# Interface edits to an antibody Fv against an InsJ-like helix-turn-helix protein

The target was the insertion element IS150 protein InsJ-like helix-turn-helix domain-containing protein from Lachnospiraceae.

Target sequence: MSRKSKIDAVKKVEIVEQYLNGELSQKGAAKMCGVNKRSVQDWIRIYKTDGPESLLSPKTNKRYSKELKLQAVHAYLSGEGSLDEICVKFGIRQHSQLSSWIKAYNEGKN

Starting Fv, numbered sequentially along each chain: VH: QVQLQESGPGLVKPSQTLSLTCSFSGFSLSISSMGVGWIRQPSGKGLEWLAHIFLSDRKFYNPSLKSRLTISKDTSKNQVSLKITSVTAADTAVYFCAHDGNSYDYFSYWGQGTLVTVSS VL: DIQMTQSTSSLSASVGDRVTITCRASQSIDDELNWYQQKPGKAVKLLIYYTDNLQSGVPSRFSGSGSGTDYTLTISSLQQEDFATYFCQQAIGLTFTFGQGTKLEIK

Modelled complex:
């Protein structure tokens, strides 16, 4: 996601904590940070599952096996949950990653 | 399929500590859950959120009750627990646990609730 | 805390009716509003999240709308199984608050 240069990691933690304390809506956080709401949701999910330290870490690309990708896509397509819920279940860091795998699967690229 | 089941003492005397447990099946707290929340409903009244624990072990409490609440999890048992100290008749309610598996802060799966009565 | 008010505590209706249940927040909640259905002895069921998103498995006769402080749940053609109590819930963060509930009864 191309908005990293506008928001550093410490600010992301601050924004998520303001949201969780009821001080800021997801839409308000997105507007304040100049990002889309989906990015804010990714920050919230990482915070909830892995803690604020995971937002403070240098960006690293988590590797996902082909089997995990297929399992996640099949779980989504069979209605086992929303994109958020599937990302939590399979440890996927960003909605856009899962969305791209779904698109590739539907286009026959696997 | 995700299922939650509350268990509690049924009857608690005033001033004592109320302990509740939520057990999961169909999900694992270590892998597939963002968190678990506790909600209560006094007889004939609305729902009141009490506390929330995330997979990361961060904990949040209803500010009006925070001094009396303790939430914890045991991922090896797939359980979440809530304690409420110094109970009074006002704590008589049906207590629910509910699964938080999303970023929109809604509860997709709830237990059926357990009644706790605070009485001498 | 943000208070949620459901001004109607009880509503009588017949099968086939169009029913609207309202919910008002004490301040703007930016569409972060969910609707739940409660029947005695049963687990609470999520119907609508984020104002107008229908939860999987919920019949399409249920819909949600609203913005700012004013939100509605609509049942377009009431069925026998829809007689229940309905709660709204604001969901900005974890300071959740619920409306008092609206009990939908057979007329």
């Amino acid at each position: 996601m191309s908005r990293k240069s506008k928001i550093d990691a410490v600010k992301k933690v601050e924004i998520v904590e303001q949201y969780l304390n009821g001080e800021l809506s997801q839409k308000g956080a997105a507007k304040m940070c100049g990002v889309n709401k989906r990015s804010v949701q990714d920050w919230i999910r990482i915070y909830k599952t892995d803690g604020p330290e995971s937002l403070l870490s240098p960006k690293t690309n988590k590797r996902y096996s082909k089997e995990l990708k297929l399992q996640a896509v099949h779980a989504y397509l069979s209605g086992e949950g929303s994109l958020d819920e599937i990302c939590v279940k399979f440890g996927i860091r960003q909605h856009s990653q899962l969305s791209s795998w779904i698109k590739a699967y539907n286009e026959g690229k696997n | 399929q995700v299922q939650l089941q509350e268990s509690g003492p049924g009857l608690v005397k005033p001033s004592q500590t109320l302990s509740l447990t939520c057990s999961f099946s169909g999900f694992s707290l270590s892998i597939s859950s963002m968190g678990v929340g506790w909600i209560r409903q006094p007889s004939g009244k609305g729902l009141e959120w009490l506390a929330h624990i995330f997979l990361s072990d961060r904990k949040f409490y209803n500010p009006s009750l925070k001094s009396r609440l303790t939430i914890s999890k045991d991922t090896s048992k797939n359980q979440v627990s809530l304690k409420i100290t110094s109970v009074t008749a006002a704590d008589t309610a049906v207590y629910f646990c509910a699964h938080d598996g999303n970023s929109y802060d809604y509860f997709s799966y709830w237990g059926q609730g357990t009644l706790v009565t605070v009485s001498s | 805390d943000i208070q949620m008010t459901q001004s109607t505590s009880s509503l009588s209706a017949s099968v086939g009716d169009r029913v609207t249940i309202t919910c008002r927040a004490s301040q703007s909640i930016d569409d972060e509003l969910n609707w739940y259905q409660q029947k005695p002895g049963k687990a609470v069921k999520l119907l609508i999240y984020y104002t107008d998103n229908l939860q999987s498995g919920v019949p399409s006769r249920f819909s949600g709308s609203g913005s700012g402080t004013d939100y509605t749940l609509t049942i377009s053609s009431l069925q026998q199984e829809d007689f229940a109590t309905y709660f709204c819930q604001q969901a900005i963060g974890l300071t959740f608050t619920f409306g008092q509930g609206t009990k939908l009864e057979i007329k």

All structures and outcomes were computed, and none was measured by experiment.

## Light-chain L94M

Carrying light-chain L94M, the complex was predicted to be about as stable as that of the starting design. In CDR-L3, methionine lay against target L20 and shared a backbone hydrogen bond with it, as leucine had, although light-chain G93 lost its backbone bond to target Y19. The edit was not kept.

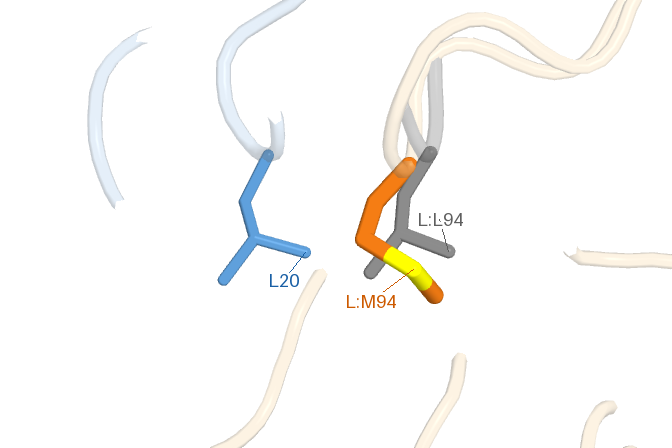
Light-chain L94M beside target L20, with the old side chain in gray, the new one in orange and the target in blue. Each close-up shows one of several predicted models, with close polar atoms joined by dashes; only those that persist from model to model count as bonds in the text.

## Heavy-chain R58L+S103V+Y104W

The next mutant was heavy-chain R58L+S103V+Y104W, and its predicted binding was on par with the start. In CDR-H2, leucine still touched target Y47 but gave up arginine's hydrogen bond to it and the salt bridge with target E17. In CDR-H3, V103 exchanged hydrogen bonds to target Q26 and D84 for a backbone bond to Y19 and added packing against I44 and R45. Heavy-chain W104 lost a hydrogen bond to target Q41 but reached D84. New packing may have offset the polar losses, and the starting design was retained.

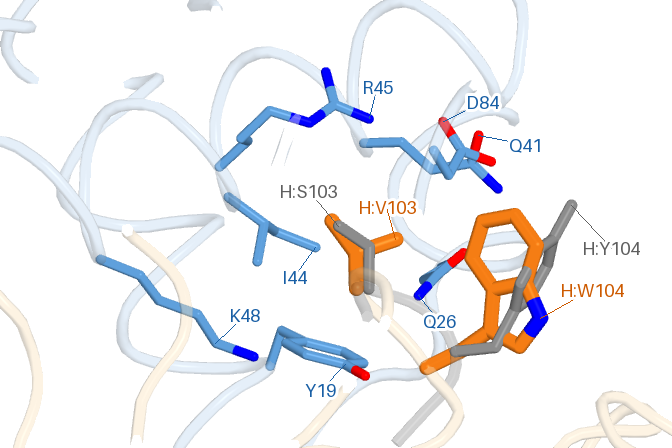
Heavy-chain S103V+Y104W among target Y19, Q26, Q41, I44, R45, K48 and D84.

## Heavy-chain Y104P

Against the starting design, heavy-chain Y104P lost on predicted affinity. Tyrosine had rested on target Q41 and hydrogen-bonded to it, whereas proline made no lasting contact. The Fv shifted, rearranging its CDR-H2 contacts with target K48 and T49. Both the missing ring and proline's constrained backbone may have contributed.

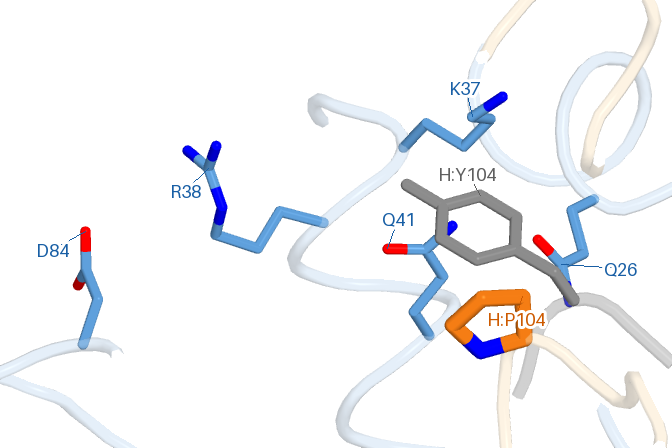
Heavy-chain Y104P with target Q26, K37, R38, Q41 and D84.

## Heavy-chain G101R

Heavy-chain G101R was predicted to worsen binding greatly. This CDR-H3 glycine had only grazed target E85 and V88, and the mutant could not be placed reliably on the target. Despite the acidic residues nearby, the loop probably lacked room for arginine or needed glycine's flexibility.

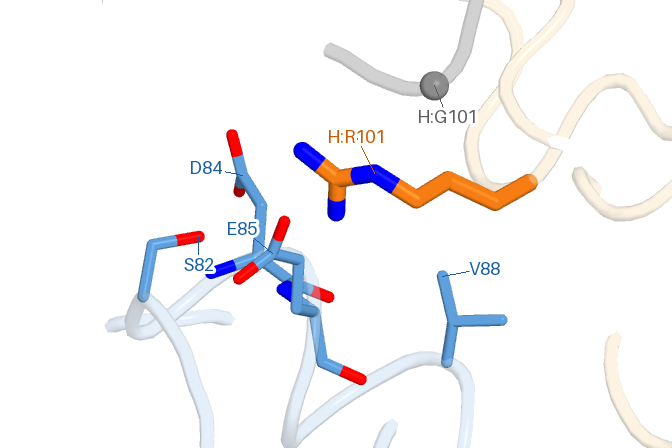
Heavy-chain G101R near target S82, D84, E85 and V88.

## Heavy-chain L55F+Y106N + light-chain L94I

With heavy-chain L55F+Y106N + light-chain L94I, the modelled complex appeared as stable as the starting one. Heavy-chain F55 stayed against target T49 but lost the backbone bond to K48, while heavy-chain N106 gave up a marginal contact with target E85. Light-chain I94 preserved both interactions with target L20. Hydrogen bonds elsewhere were both gained and lost, and the edits were not kept.

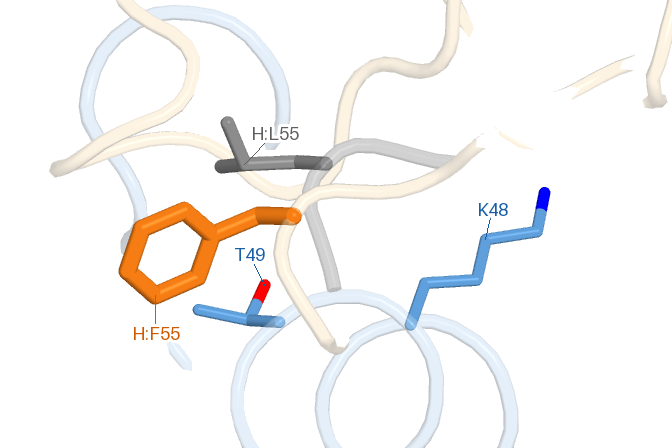
Heavy-chain L55F beside target K48 and T49.

## Light-chain L94F

For light-chain L94F, computed binding was comparable to that of the start. Phenylalanine reproduced leucine's packing and backbone bond with target L20, suggesting that the site accepted a larger hydrophobic group without rewarding it. Leucine was retained.

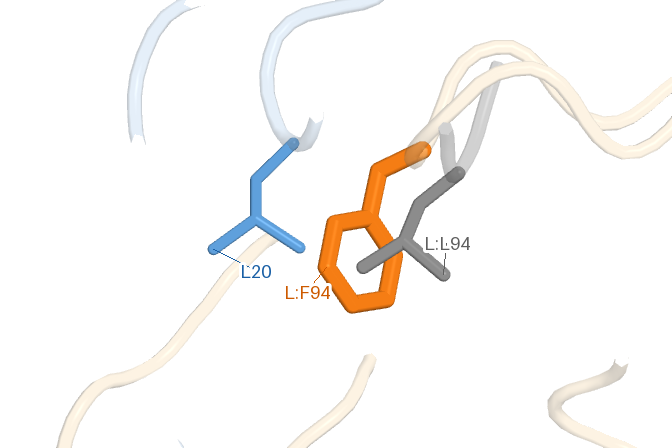
Light-chain L94F beside target L20.

## Light-chain G93L

Compared with the start, light-chain G93L lost heavily on predicted affinity. The CDR-L3 glycine had formed a backbone hydrogen bond with target Y19, and with leucine no dependable binding mode emerged. So close an approach of the two backbones may have left no space for a side chain.

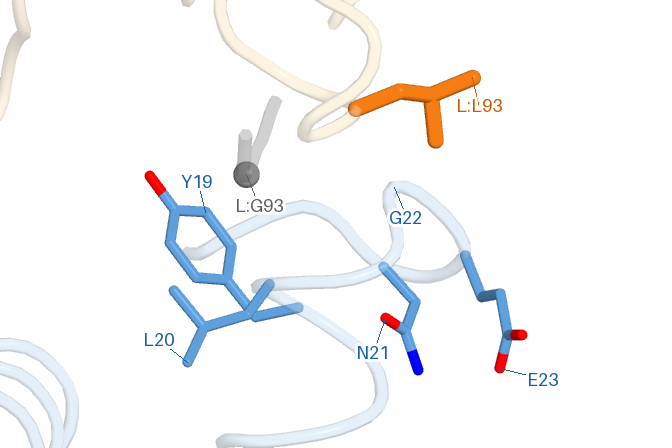
Light-chain G93L laid onto the earlier design's pose, with target Y19, L20, N21, G22 and E23.

## Light-chain G93I

Light-chain G93I was expected to weaken binding severely. The Fv again had no well-defined position, so the bond to target Y19 could not be assessed. The same result from two differently branched residues pointed to a need for glycine's small size or backbone freedom.

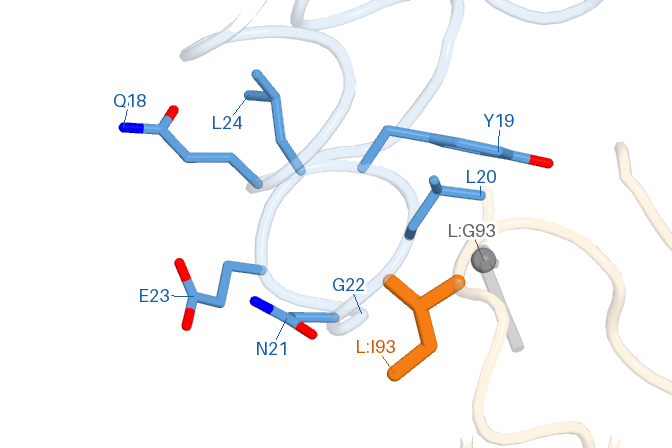
Light-chain G93I laid onto the earlier design's pose, with target residues Q18 to L24.

## Heavy-chain S103W + light-chain D30S+A91F

Carrying heavy-chain S103W + light-chain D30S+A91F, the complex was predicted to be far less stable than the starting one. Heavy-chain S103 had hydrogen-bonded to target Q26 and D84, light-chain D30 to target S25, and the light-chain A91 backbone to target Y19. No trustworthy arrangement was found for the mutant. Crowding by two new aromatic groups was plausible, but no single edit could be blamed.

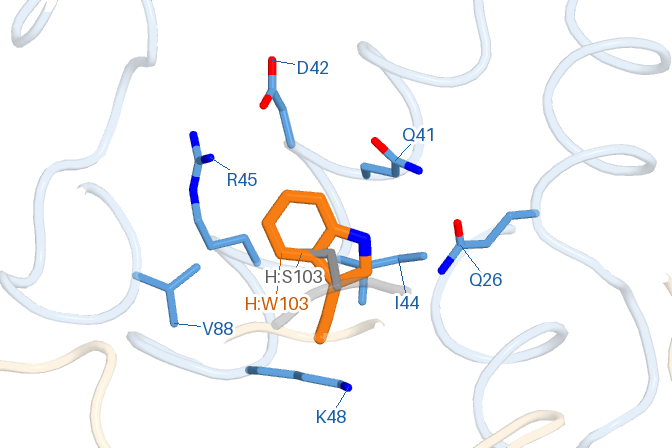
Heavy-chain S103W among target Q26, Q41, D42, I44, R45, K48 and V88.

## Heavy-chain M34L+S56F+D105N

When heavy-chain M34L+S56F+D105N was assessed, its predicted binding was stronger than that of the start. In CDR-H2, S56 had hydrogen-bonded to the target K48 backbone and touched D50. Phenylalanine instead spread across target Y47, K48, G51 and P52, a surface whose rings and aliphatic carbons suit an aromatic partner.

In CDR-H3, N105 replaced aspartate's salt bridge to target K48 with a hydrogen bond and kept the bond to Y19. In CDR-H1, L34 withdrew from target R45 and K48 and only brushed K89. The aromatic packing was an attractive explanation, but the edits were never separated. All three were carried forward as the best design so far.

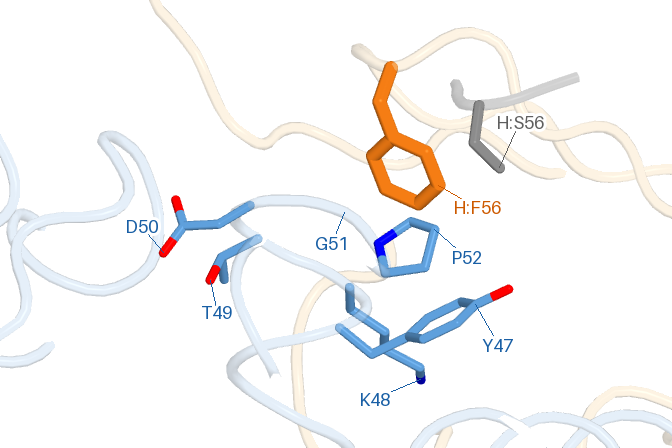
Heavy-chain S56F with target Y47, K48, T49, D50, G51 and P52.

## Heavy-chain D100T + light-chain S56T+L94I

Against the best design so far, heavy-chain D100T + light-chain S56T+L94I fell far behind on predicted affinity. Heavy-chain T100 lost the salt bridge with target K48, and heavy-chain F56 and N102 also lost contact with that lysine. Light-chain I94 only skimmed target L20, while light-chain position 56 had no stable contact before or after. With heavy-chain D105 already neutralized, removing the lysine's remaining acidic partner was a likely cause, though not an isolated one.

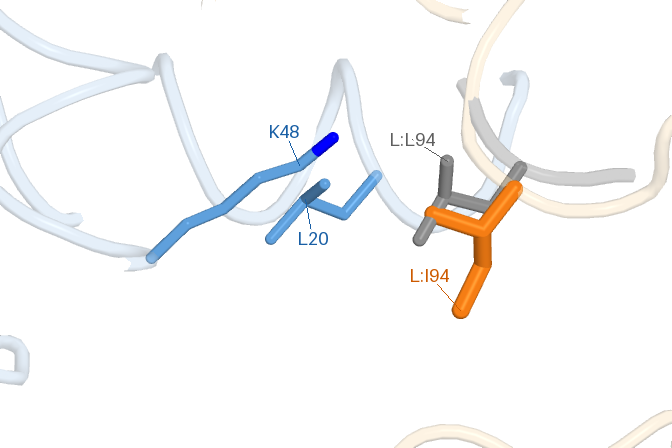
Light-chain L94I with target L20 and K48.

## Heavy-chain N102D

Heavy-chain N102D was predicted to worsen binding relative to the best design so far. Its backbone bond to target K48 persisted, and heavy-chain N105 gained packing against target Y19, so the contacts did not explain the loss.

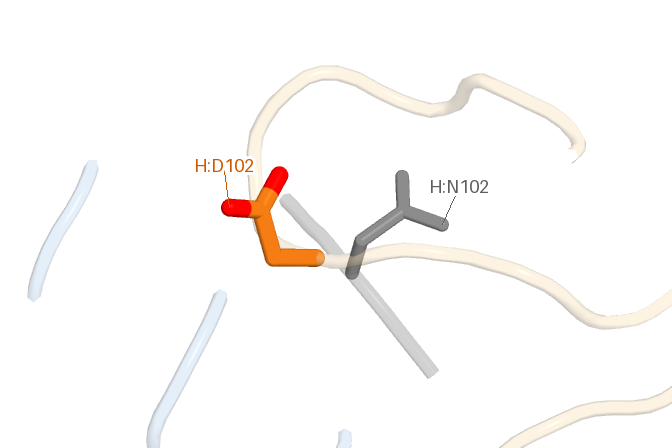
Heavy-chain N102D, with no target residue close enough to be drawn.

## Heavy-chain Y109H + light-chain D30T+Y50M

With heavy-chain Y109H + light-chain D30T+Y50M, the modelled complex appeared much less stable than that of the best design so far. Light-chain Y50, in CDR-L2, had packed against and hydrogen-bonded to target K37, and light-chain D30 had done likewise with target S25. Heavy-chain Y109 had scarcely reached target E80 and E85. The mutant's placement was uncertain, and although the light-chain edits altered more substantial contacts, their separate effects were unknown.

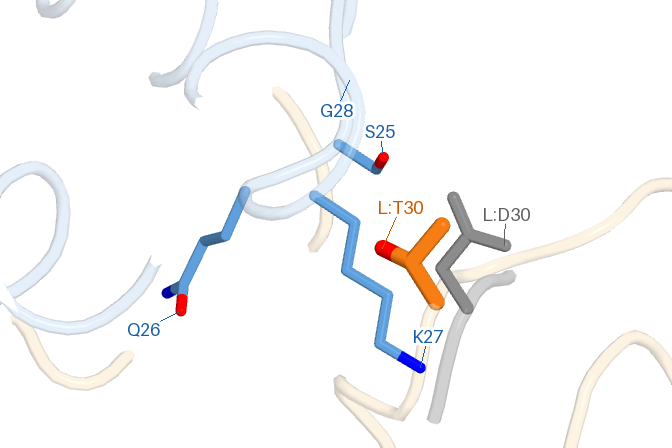
Light-chain D30T laid onto the earlier design's pose, with target S25, Q26, K27 and G28.

## Heavy-chain Y104P added to M34L+S56F+D105N

Heavy-chain Y104P was assessed again, and its computed binding was far weaker than that of the best design so far. Tyrosine had still lain against target Q41, and with proline the Fv found no convincing orientation. The substitution was thus unfavorable in both backgrounds.

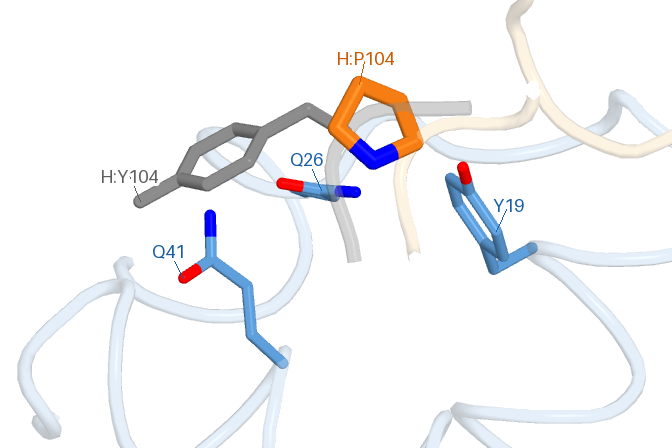
Heavy-chain Y104P with target Y19, Q26 and Q41.

## Light-chain L94M added to heavy-chain M34L+S56F+D105N

Against the best design so far, light-chain L94M won on predicted affinity. Methionine kept leucine's backbone bond and packing with target L20, while heavy-chain Y104 gained contact with target D84. The local contacts did not explain why a formerly neutral edit now helped, though a flexible side chain may have let the altered interface settle. The edit was carried forward.

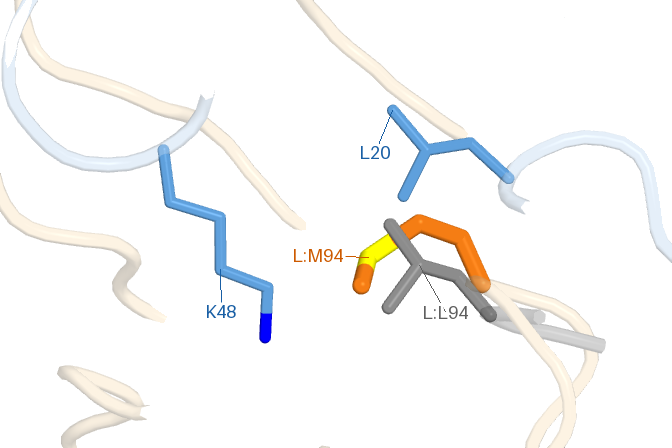
Light-chain L94M with target L20 and K48.

## Heavy-chain I31T+S32N+Y104P

Heavy-chain I31T+S32N+Y104P was expected to bind far less well than the best design so far. In CDR-H1, T31 remained out of steady contact and N32 came only lightly against target V88, K89 and F90. In CDR-H3, proline reduced tyrosine's packing against target Q41 and D84 to glancing contacts with Q26 and Q41, and heavy-chain S103 lost its backbone bond to target Q26. Gains elsewhere did not compensate. Given its effect alone, proline was the probable cause.

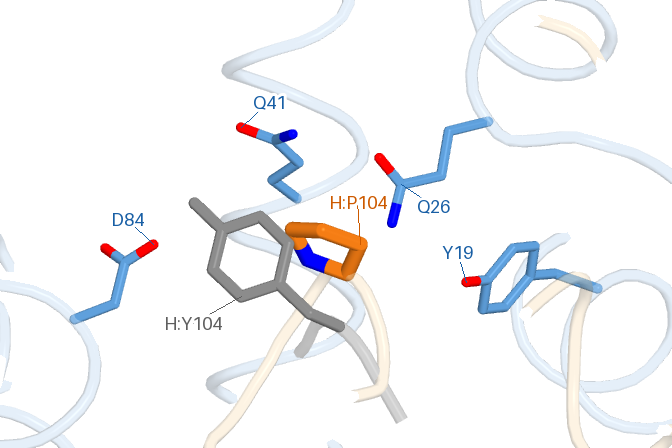
Heavy-chain Y104P with target Y19, Q26, Q41 and D84.

## The final design and what the target favored

The best design overall carried heavy-chain M34L+S56F+D105N + light-chain L94M. It was predicted to bind far better than the start, with moderate confidence in the modelled interface.

Final sequence: VH: QVQLQESGPGLVKPSQTLSLTCSFSGFSLSISSLGVGWIRQPSGKGLEWLAHIFLFDRKFYNPSLKSRLTISKDTSKNQVSLKITSVTAADTAVYFCAHDGNSYNYFSYWGQGTLVTVSS VL: DIQMTQSTSSLSASVGDRVTITCRASQSIDDELNWYQQKPGKAVKLLIYYTDNLQSGVPSRFSGSGSGTDYTLTISSLQQEDFATYFCQQAIGMTFTFGQGTKLEIK

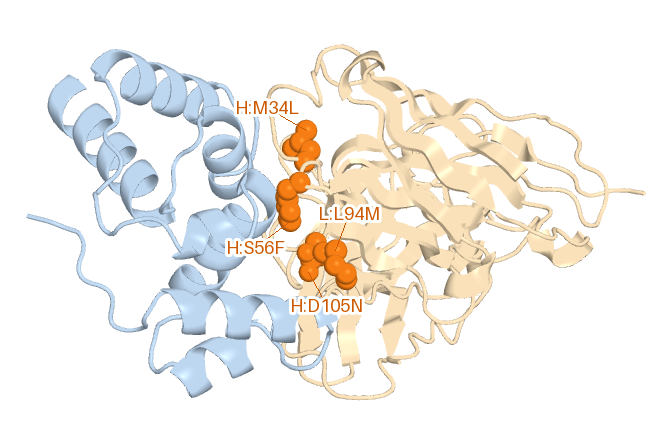
The final complex, with the target in pale blue, the binder in pale orange and the side chains that differ from the start as orange spheres.

The predictions favored surrounding target K48 with heavy-chain partners: an acid at 100, hydrogen bonds from the N102 backbone and N105, and aromatic rings at 54 and 56, the latter also covering target Y47, G51 and P52. They also favored an aromatic residue at heavy-chain 104 against target Q41. In the light chain, they preferred glycine at 93 beside target Y19 and a hydrophobic residue at 94 against target L20, with methionine ahead of leucine in the final background. Salt bridges from heavy-chain R58 to target E17 and from light-chain D31 to target K27 remained, although neither was shown to be essential.

The predictions argued against proline at heavy-chain 104, aspartate at heavy-chain 102, and bulky replacements for heavy-chain G101 or light-chain G93. More tentatively, because the evidence came from combined edits, they favored keeping heavy-chain D100 and light-chain D30 and Y50, and avoiding large aromatic groups at heavy-chain 103 and light-chain 91.